Biochemist: The site on adaptor related protein complex 2 subunit mu 1 mixes greasy helical side chains with charged ones, beside an acidic loop. How does a nanobody cover the first kind without stranding the second away from water?

The target is: MIGGLFIYNHKGEVLISRVYRDDIGRNAVDAFRVNVIHARQQVRSPVTNIARTSFFHVKRSNIWLAAVTKQNVNAAMVFEFLYKMCDVMAAYFGKISEENIKNNFVLIYELLDGEAGGLARQRA

The starting nanobody is: DVQLQESGGGSVQAGGSLTLSCTASGLWSQIAITGWYRQAPGKERELIATILRSGITTYKDSVQGRFIITRDNTGDNTKSTVTLQMNRLKPEDTAVYYCNTVRARTLTLTWGQGTRVTVSS

Backbone model:
């Protein structure tokens, strides 16, 4: 079980925030931005471990998807989830881009089994 | 696994109506999105209508006002059915129509096998 999913734009701003476990907080969101998106040297591994937290990511165009967990997980299943998320977004609104994500928040949160547009969902 | 059964296709003259049905196994609350796609001969498959678990619908401009997507939220807990009511059909609507579902959380994306619609002038 992943602890959360975050989608970032090219600047590292969070577009989508879905937290499934209460052990994932804002420090995880910030850690990925600093250590992967804004890394001085390009991060080549799709898995990053920071302070007992694992980050699994894919990049599509200028969009970053990161699954975050503090639990032991099957990495192959995490990447399968990330790839499926990308496939669904492409099938239903085409190009994965910041604009298309912003125009389809309700659809994206439905996929993540969350309530669309709720403050609690965006404040995790 | 989700199995999709599509029905309701066939031949109709221009101006006529058809209703397509898409039945998926499992509770409707487990299905985040149902979409109807069509593929005309020699064309790419295109998304024409969607209905979200929340009930929000969207339509491609070419079918807006003529096609209505609805979901049956009642009945059998083991199946959920989405329909596409197609009115004022035109020869340009001739295509194979495909149902697609995506389950919440697992993101399992499933395609139907397609149902043919032919609209003659």
């Amino acid at each position: 079980m992943i602890g959360g999913l975050f989608i970032y734009n090219h600047k590292g701003e969070v577009l989508i925030s879905r937290v499934y476990r209460d052990d994932i907080g804002r420090n995880a969101v910030d850690a990925f931005r600093v250590n992967v998106i804004h890394a001085r040297q390009q991060v080549r591994s799709p898995v990053t471990n920071i302070a007992r937290t694992s980050f699994f990511h894919v990049k599509r165009s200028n969009i970053w998807l990161a699954a975050v967990t503090k639990q032991n997980v099957n990495a192959a299943m995490v990447f399968e989830f990330l790839y499926k998320m990308c496939d669904v977004m492409a099938a239903y609104f085409g190009k994965i881009s910041e604009e298309n994500i912003k125009n389809n928040f309700v659809l994206i949160y439905e996929l993540l089994d969350g309530e669309a547009g709720g403050l609690a969902r965006q404040r995790a | 696994d989700v199995q999709l059964q599509e029905s309701g296709g066939g031949s109709v003259q221009a101006g006529g109506s058809l209703t397509l049905s898409c039945t998926a196994s499992g509770l409707w609350s487990q299905i985040a999105i149902t979409g109807w796609y069509r593929q005309a001969p020699g064309k790419e498959r295109e998304l024409i209508a969607t209905i979200l678990r929340s009930g929000i619908t969207t339509y491609k401009d070419s079918v807006q006002g003529r096609f209505i997507i609805t979901r049956d939220n009642t009945g059998d807990n083991t199946k959920s059915t989405v329909t596409l009511q197609m009115n004022r059909l035109k020869p340009e609507d001739t295509a194979v129509y495909y149902c697609n579902t995506v389950r919440a959380r697992t993101l399992t994306l499933t395609w139907g096998q397609g149902t043919r619609v032919t609209v003659s002038s």

Structural biologist: We have predictions to go on: every structure and binding effect here comes from computation, not measurement. Numbering is sequential along each chain, not by an antibody scheme.

Biochemist: What does T57I/L109E do to the binder?

Structural biologist: Thr57 in CDR2 has no stable contact, while Leu109 in CDR3 rests against target Val88. The pair comes out ahead in the prediction and is carried forward. Neither new residue holds a steady contact, and binder Tyr37 shifts from target Ala91 to Tyr92. The contacts don't clearly explain the gain.

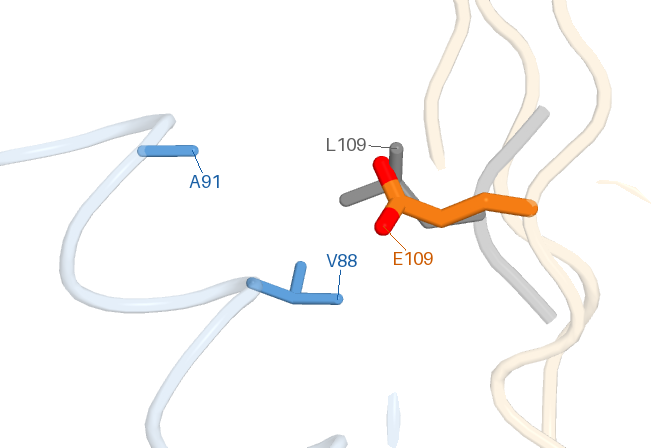
L109E near target Val88 and Ala91, with the old side chain gray, the new one orange and target residues blue. Throughout, dashed lines are the polar contacts of just the one model drawn; the text counts only contacts that most of the models share.

Biochemist: And I33W, in CDR1?

Structural biologist: Ile33 lies against target Tyr92, Leu107 and Leu111. The substitution is computed to be unfavorable. Tryptophan trades both leucines for target Val88, and three other binder residues lose contacts with Tyr92, suggesting that the ring is too bulky.

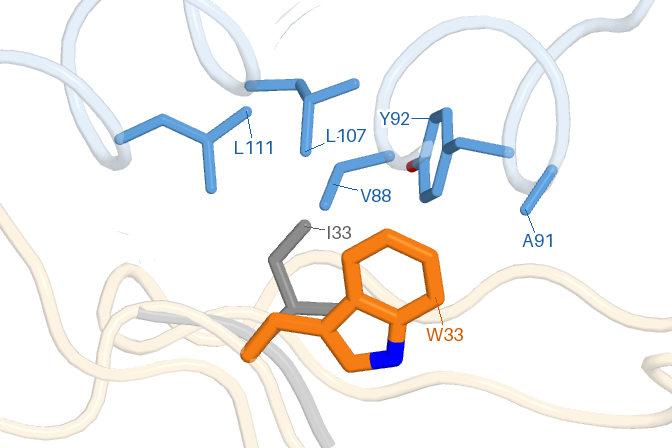
I33W with target Val88, Tyr92, Leu107 and Leu111.

Biochemist: What about R53E/A104G?

Structural biologist: Arg53 in CDR2 makes a salt bridge with target Glu110 and hydrogen-bonds to its backbone; Ala104 in CDR3 only grazes that region. This variant comes out far behind in the prediction, with no reliable binding pose. Charge repulsion is plausible, though the pair cannot separate the two substitutions.

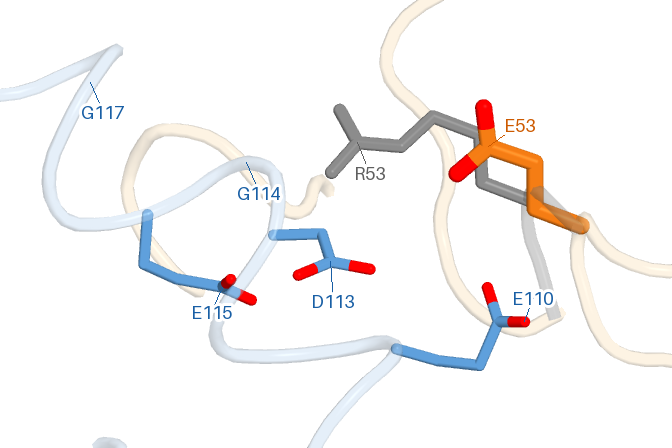
R53E near target Glu110, Asp113 and Glu115.

Biochemist: How does A32R fare?

Structural biologist: Ala32 in CDR1 nestles against target Glu110 and Leu111. Arginine is computed to be strongly unfavorable. It forms a salt bridge to Glu110, but the binder moves, its Arg53 loses that same bridge, and its Ser54 loses a hydrogen bond. The position probably lacks room.

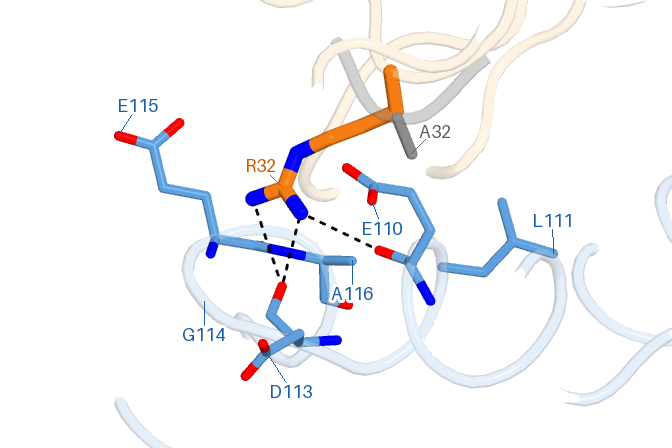
A32R with target Glu110, Leu111 and Asp113.

Biochemist: And A104G alone?

Structural biologist: Ala104 brushes target Glu110, Leu111, Asp113 and Gly114. Glycine is computed to be favorable and joins the best design so far. It touches just as lightly, while binder Arg53 gains contact with target Ala116, perhaps because the loops settle more easily. This points to R53E as the liability in the earlier pair.

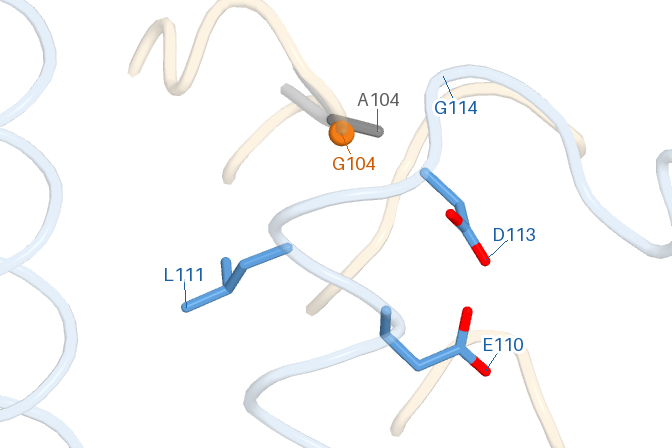
A104G beside target Glu110, Leu111, Asp113 and Gly114.

Biochemist: What happens with S29I/A32H?

Structural biologist: Ser29 in CDR1 shares a backbone hydrogen bond with target Ala116, and binder Ala32 meets target Glu110 and Leu111. The prediction puts this variant far behind. Histidine hydrogen-bonds to Glu110, but isoleucine has no lasting contact, and binder Arg53 loses its bonds to the target backbone. Either substitution could be disturbing the fit along the acidic loop.

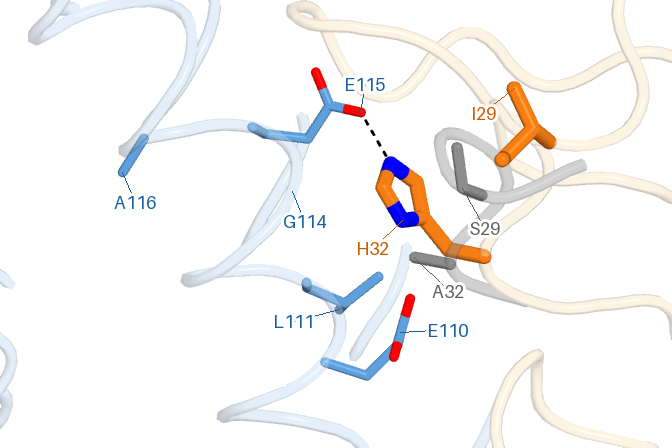
S29I/A32H with target Glu110, Leu111 and Ala116.

Biochemist: And I33Y?

Structural biologist: Replacing the isoleucine that touches target Tyr92, Leu107 and Leu111 is again computed to be unfavorable. Tyrosine reaches target Val88 and Leu111, while binder Tyr37, Leu47 and Asn100 lose contacts with Tyr92, just as with tryptophan. Large rings here seem to upset the packing around it.

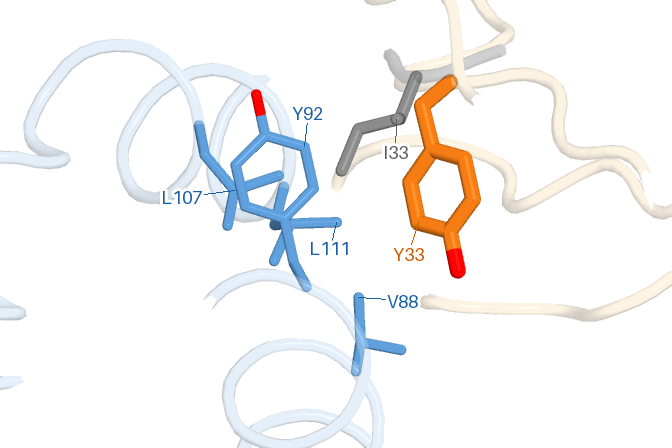
I33Y among target Val88, Tyr92, Leu107 and Leu111.

Biochemist: What does G35M do?

Structural biologist: Gly35 in CDR1 hardly reaches target Tyr92. Methionine comes out ahead in the prediction and is kept. It makes no steady target contact, but binder Leu52 and Thr58 now meet Tyr92, while binder Tyr37 leaves it and binder Ile33 leaves the two target leucines. The benefit may come from indirect repacking.

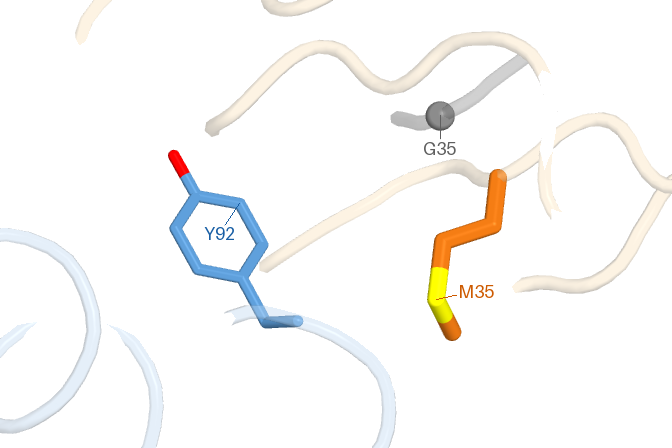
G35M near target Tyr92.

Biochemist: What about L107R in the binder's CDR3?

Structural biologist: That leucine sits among target Phe81, Lys84, Met85 and Leu111. Arginine is computed to be highly unfavorable, and no dependable pose emerges. Burying a positive charge in a greasy patch beside a lysine is probably costly.

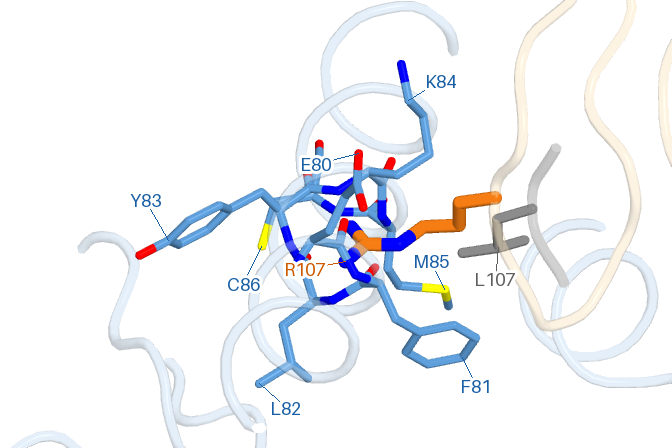
L107R laid onto the earlier design's pose, near target Phe81, Lys84 and Met85.

Biochemist: And I56T/E109L?

Structural biologist: In the best design so far, Ile56 in CDR2 touches target Val106, and binder Glu109 now forms a salt bridge with target Lys84. The pair comes out far behind in the prediction. Threonine loses the contact, leucine lies against target Asp87 and Val88, and the binder changes position. Losing either the greasy contact or the bridge could be responsible.

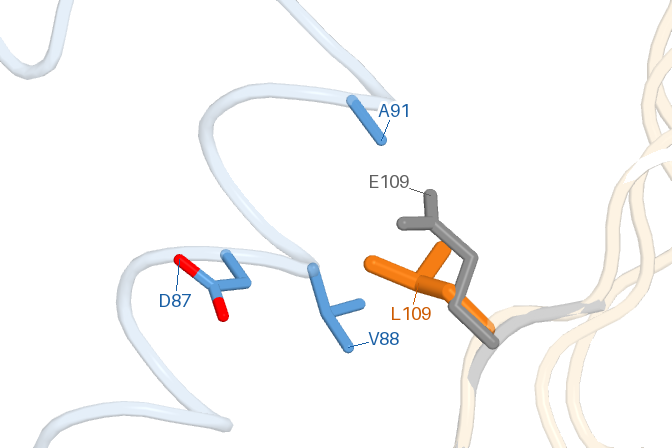
E109L near target Asp87, Val88 and Ala91, with the old binder laid onto the new pose.

Biochemist: How about T58Q?

Structural biologist: Thr58 in CDR2 leans on target Tyr92. The prediction is essentially unchanged, so threonine stays. Glutamine keeps the contact and hydrogen-bonds to Tyr92's backbone, but binder Ser29 loses its bond to target Ala116, possibly offsetting that.

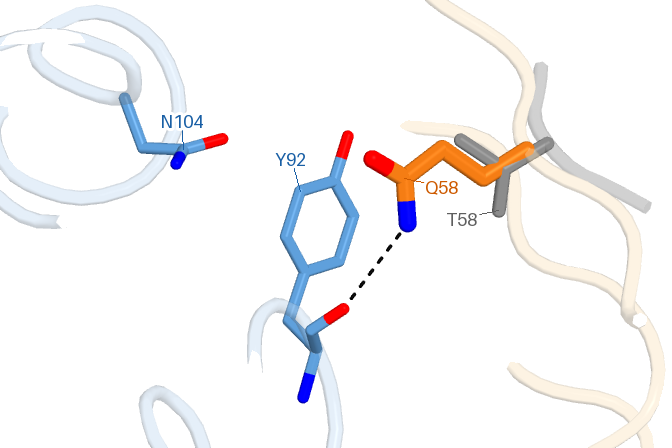
T58Q with target Tyr92 and Asn104.

Biochemist: And L107W?

Structural biologist: Binder Leu107 occupies the patch of target Phe81, Lys84, Met85 and Leu111. Tryptophan is computed to be strongly unfavorable. Yet it keeps those partners, adds target Leu112 and hydrogen-bonds to Leu111's backbone. The contacts don't explain the result; a strained fit is one possibility.

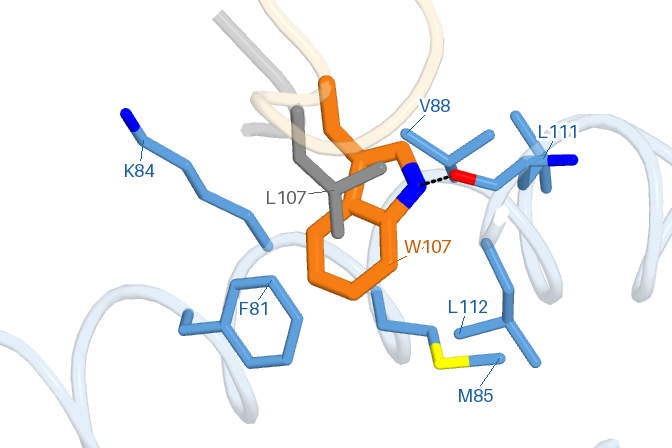
L107W among target Phe81, Lys84, Met85, Leu111 and Leu112.

Biochemist: What does S29Y/R53I do?

Structural biologist: Binder Ser29 hydrogen-bonds to target Glu115 and Ala116. Binder Arg53 bridges to target Glu110 and bonds to the backbone there and at Asp113. This variant comes out behind in the prediction. Tyrosine merely touches Glu115, and isoleucine Glu110, so the lost polar bonds likely matter, though neither substitution is isolated.

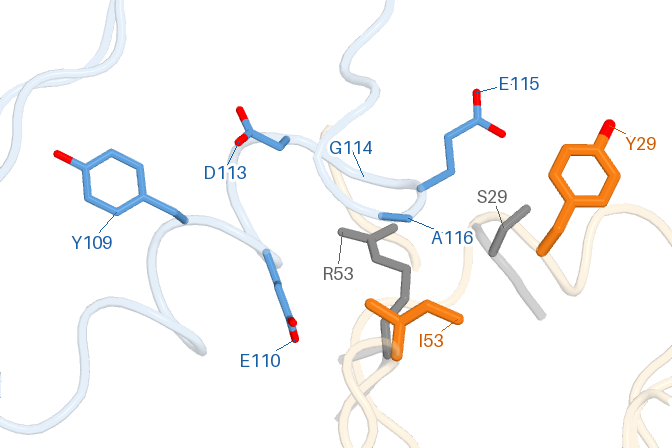
S29Y/R53I with target Glu110, Asp113, Glu115 and Ala116.

Biochemist: And E109D?

Structural biologist: Binder Glu109 pairs with target Lys84. Aspartate comes out about level in the prediction, and glutamate stays. The shorter acid keeps the salt bridge, suggesting that either length serves.

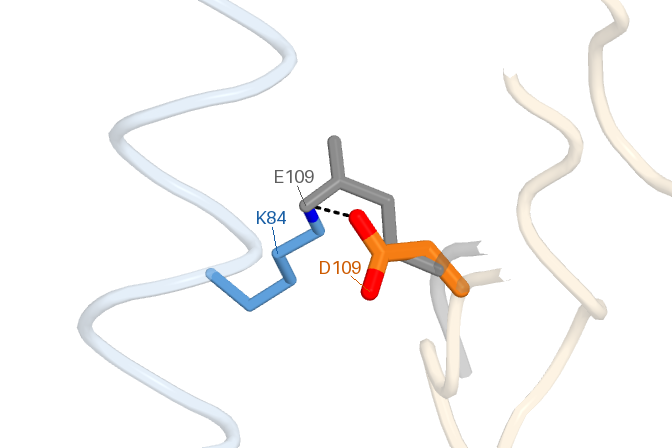
E109D beside target Lys84.

Biochemist: What about T106L?

Structural biologist: Thr106 in CDR3 just skims target Phe81. Leucine lands far behind in the prediction. It reaches target Met77, but binder Ser29, Ala32 and Arg53 lose contacts with target Ala116, Leu111 and Asp113, respectively. The new contact may come at the expense of the fit elsewhere.

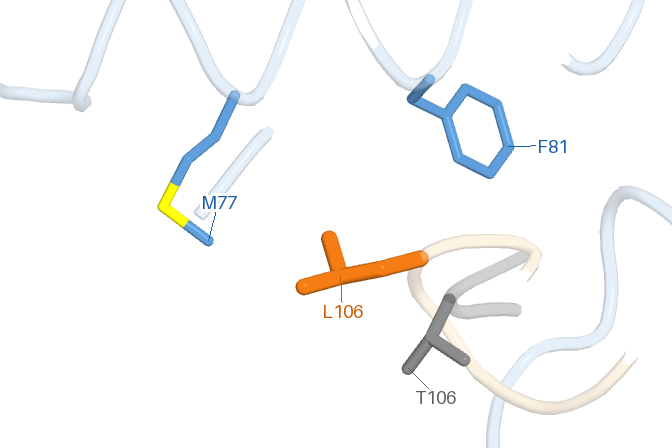
T106L near target Met77 and Phe81.

Biochemist: How does I56M fare?

Structural biologist: Binder Ile56 rests on target Val106. Methionine is computed to be roughly neutral and is not adopted. It keeps that contact, which apparently accepts either greasy shape.

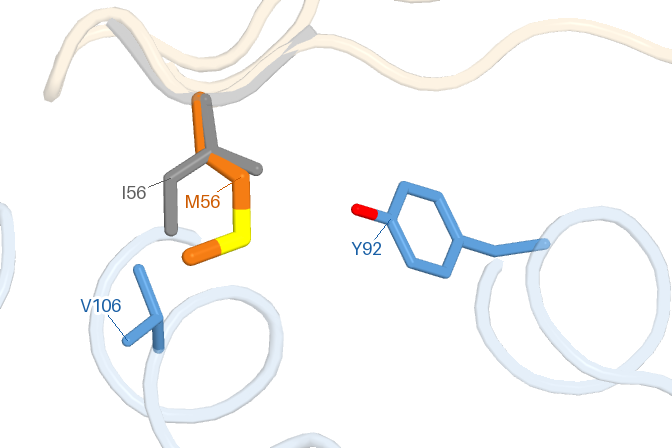
I56M with target Tyr92 and Val106.

Biochemist: And S54H/T106F?

Structural biologist: Ser54 in CDR2 hydrogen-bonds through its backbone to target Glu110, and binder Thr106 grazes target Phe81. Together the substitutions are computed to be very unfavorable. Histidine touches and hydrogen-bonds to Glu110, while phenylalanine finds no steady partner. Binder Ser29 and Arg53 lose the same bonds as with T106L, so bulk at 106 is suspect, but histidine may contribute.

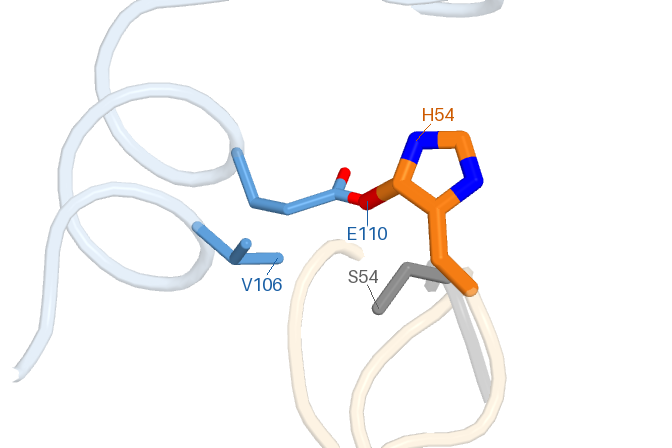
S54H near target Val106 and Glu110.

Biochemist: Which design is best overall?

Structural biologist: The one carrying G35M/T57I/A104G/L109E, which comes out far ahead of the start in the prediction, with a confidently modelled interface.

Its sequence is: DVQLQESGGGSVQAGGSLTLSCTASGLWSQIAITMWYRQAPGKERELIATILRSGIITYKDSVQGRFIITRDNTGDNTKSTVTLQMNRLKPEDTAVYYCNTVRGRTLTETWGQGTRVTVSS

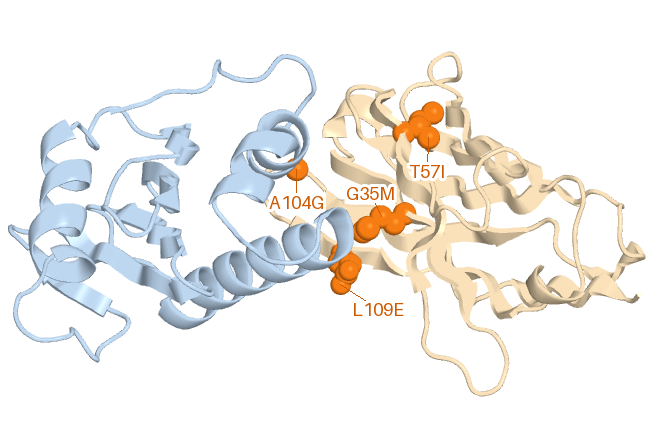
The final complex, with the target pale blue, the binder pale orange and side chains that differ from the start as orange spheres.

Biochemist: So what does this target want from a binder?

Structural biologist: The predictions favor moderately sized greasy side chains over the helices: binder Leu107 against target Phe81 and Met85, binder Ile33 and Leu52 around target Tyr92, and isoleucine or methionine at binder 56 on target Val106. They favor complementary polar groups alongside: binder Arg53 and the Ser54 backbone at target Glu110, binder Ser29 along the acidic loop, and an acid at binder 109 facing target Lys84. Binder Met35 and Gly104 appear to help indirectly.

On the binder, they disfavor large aromatic rings at 33, arginine or tryptophan at 107, bulk at 32 or 106, and probably an acid at 53. An added contact seems worth little when it displaces the existing hydrogen bonds.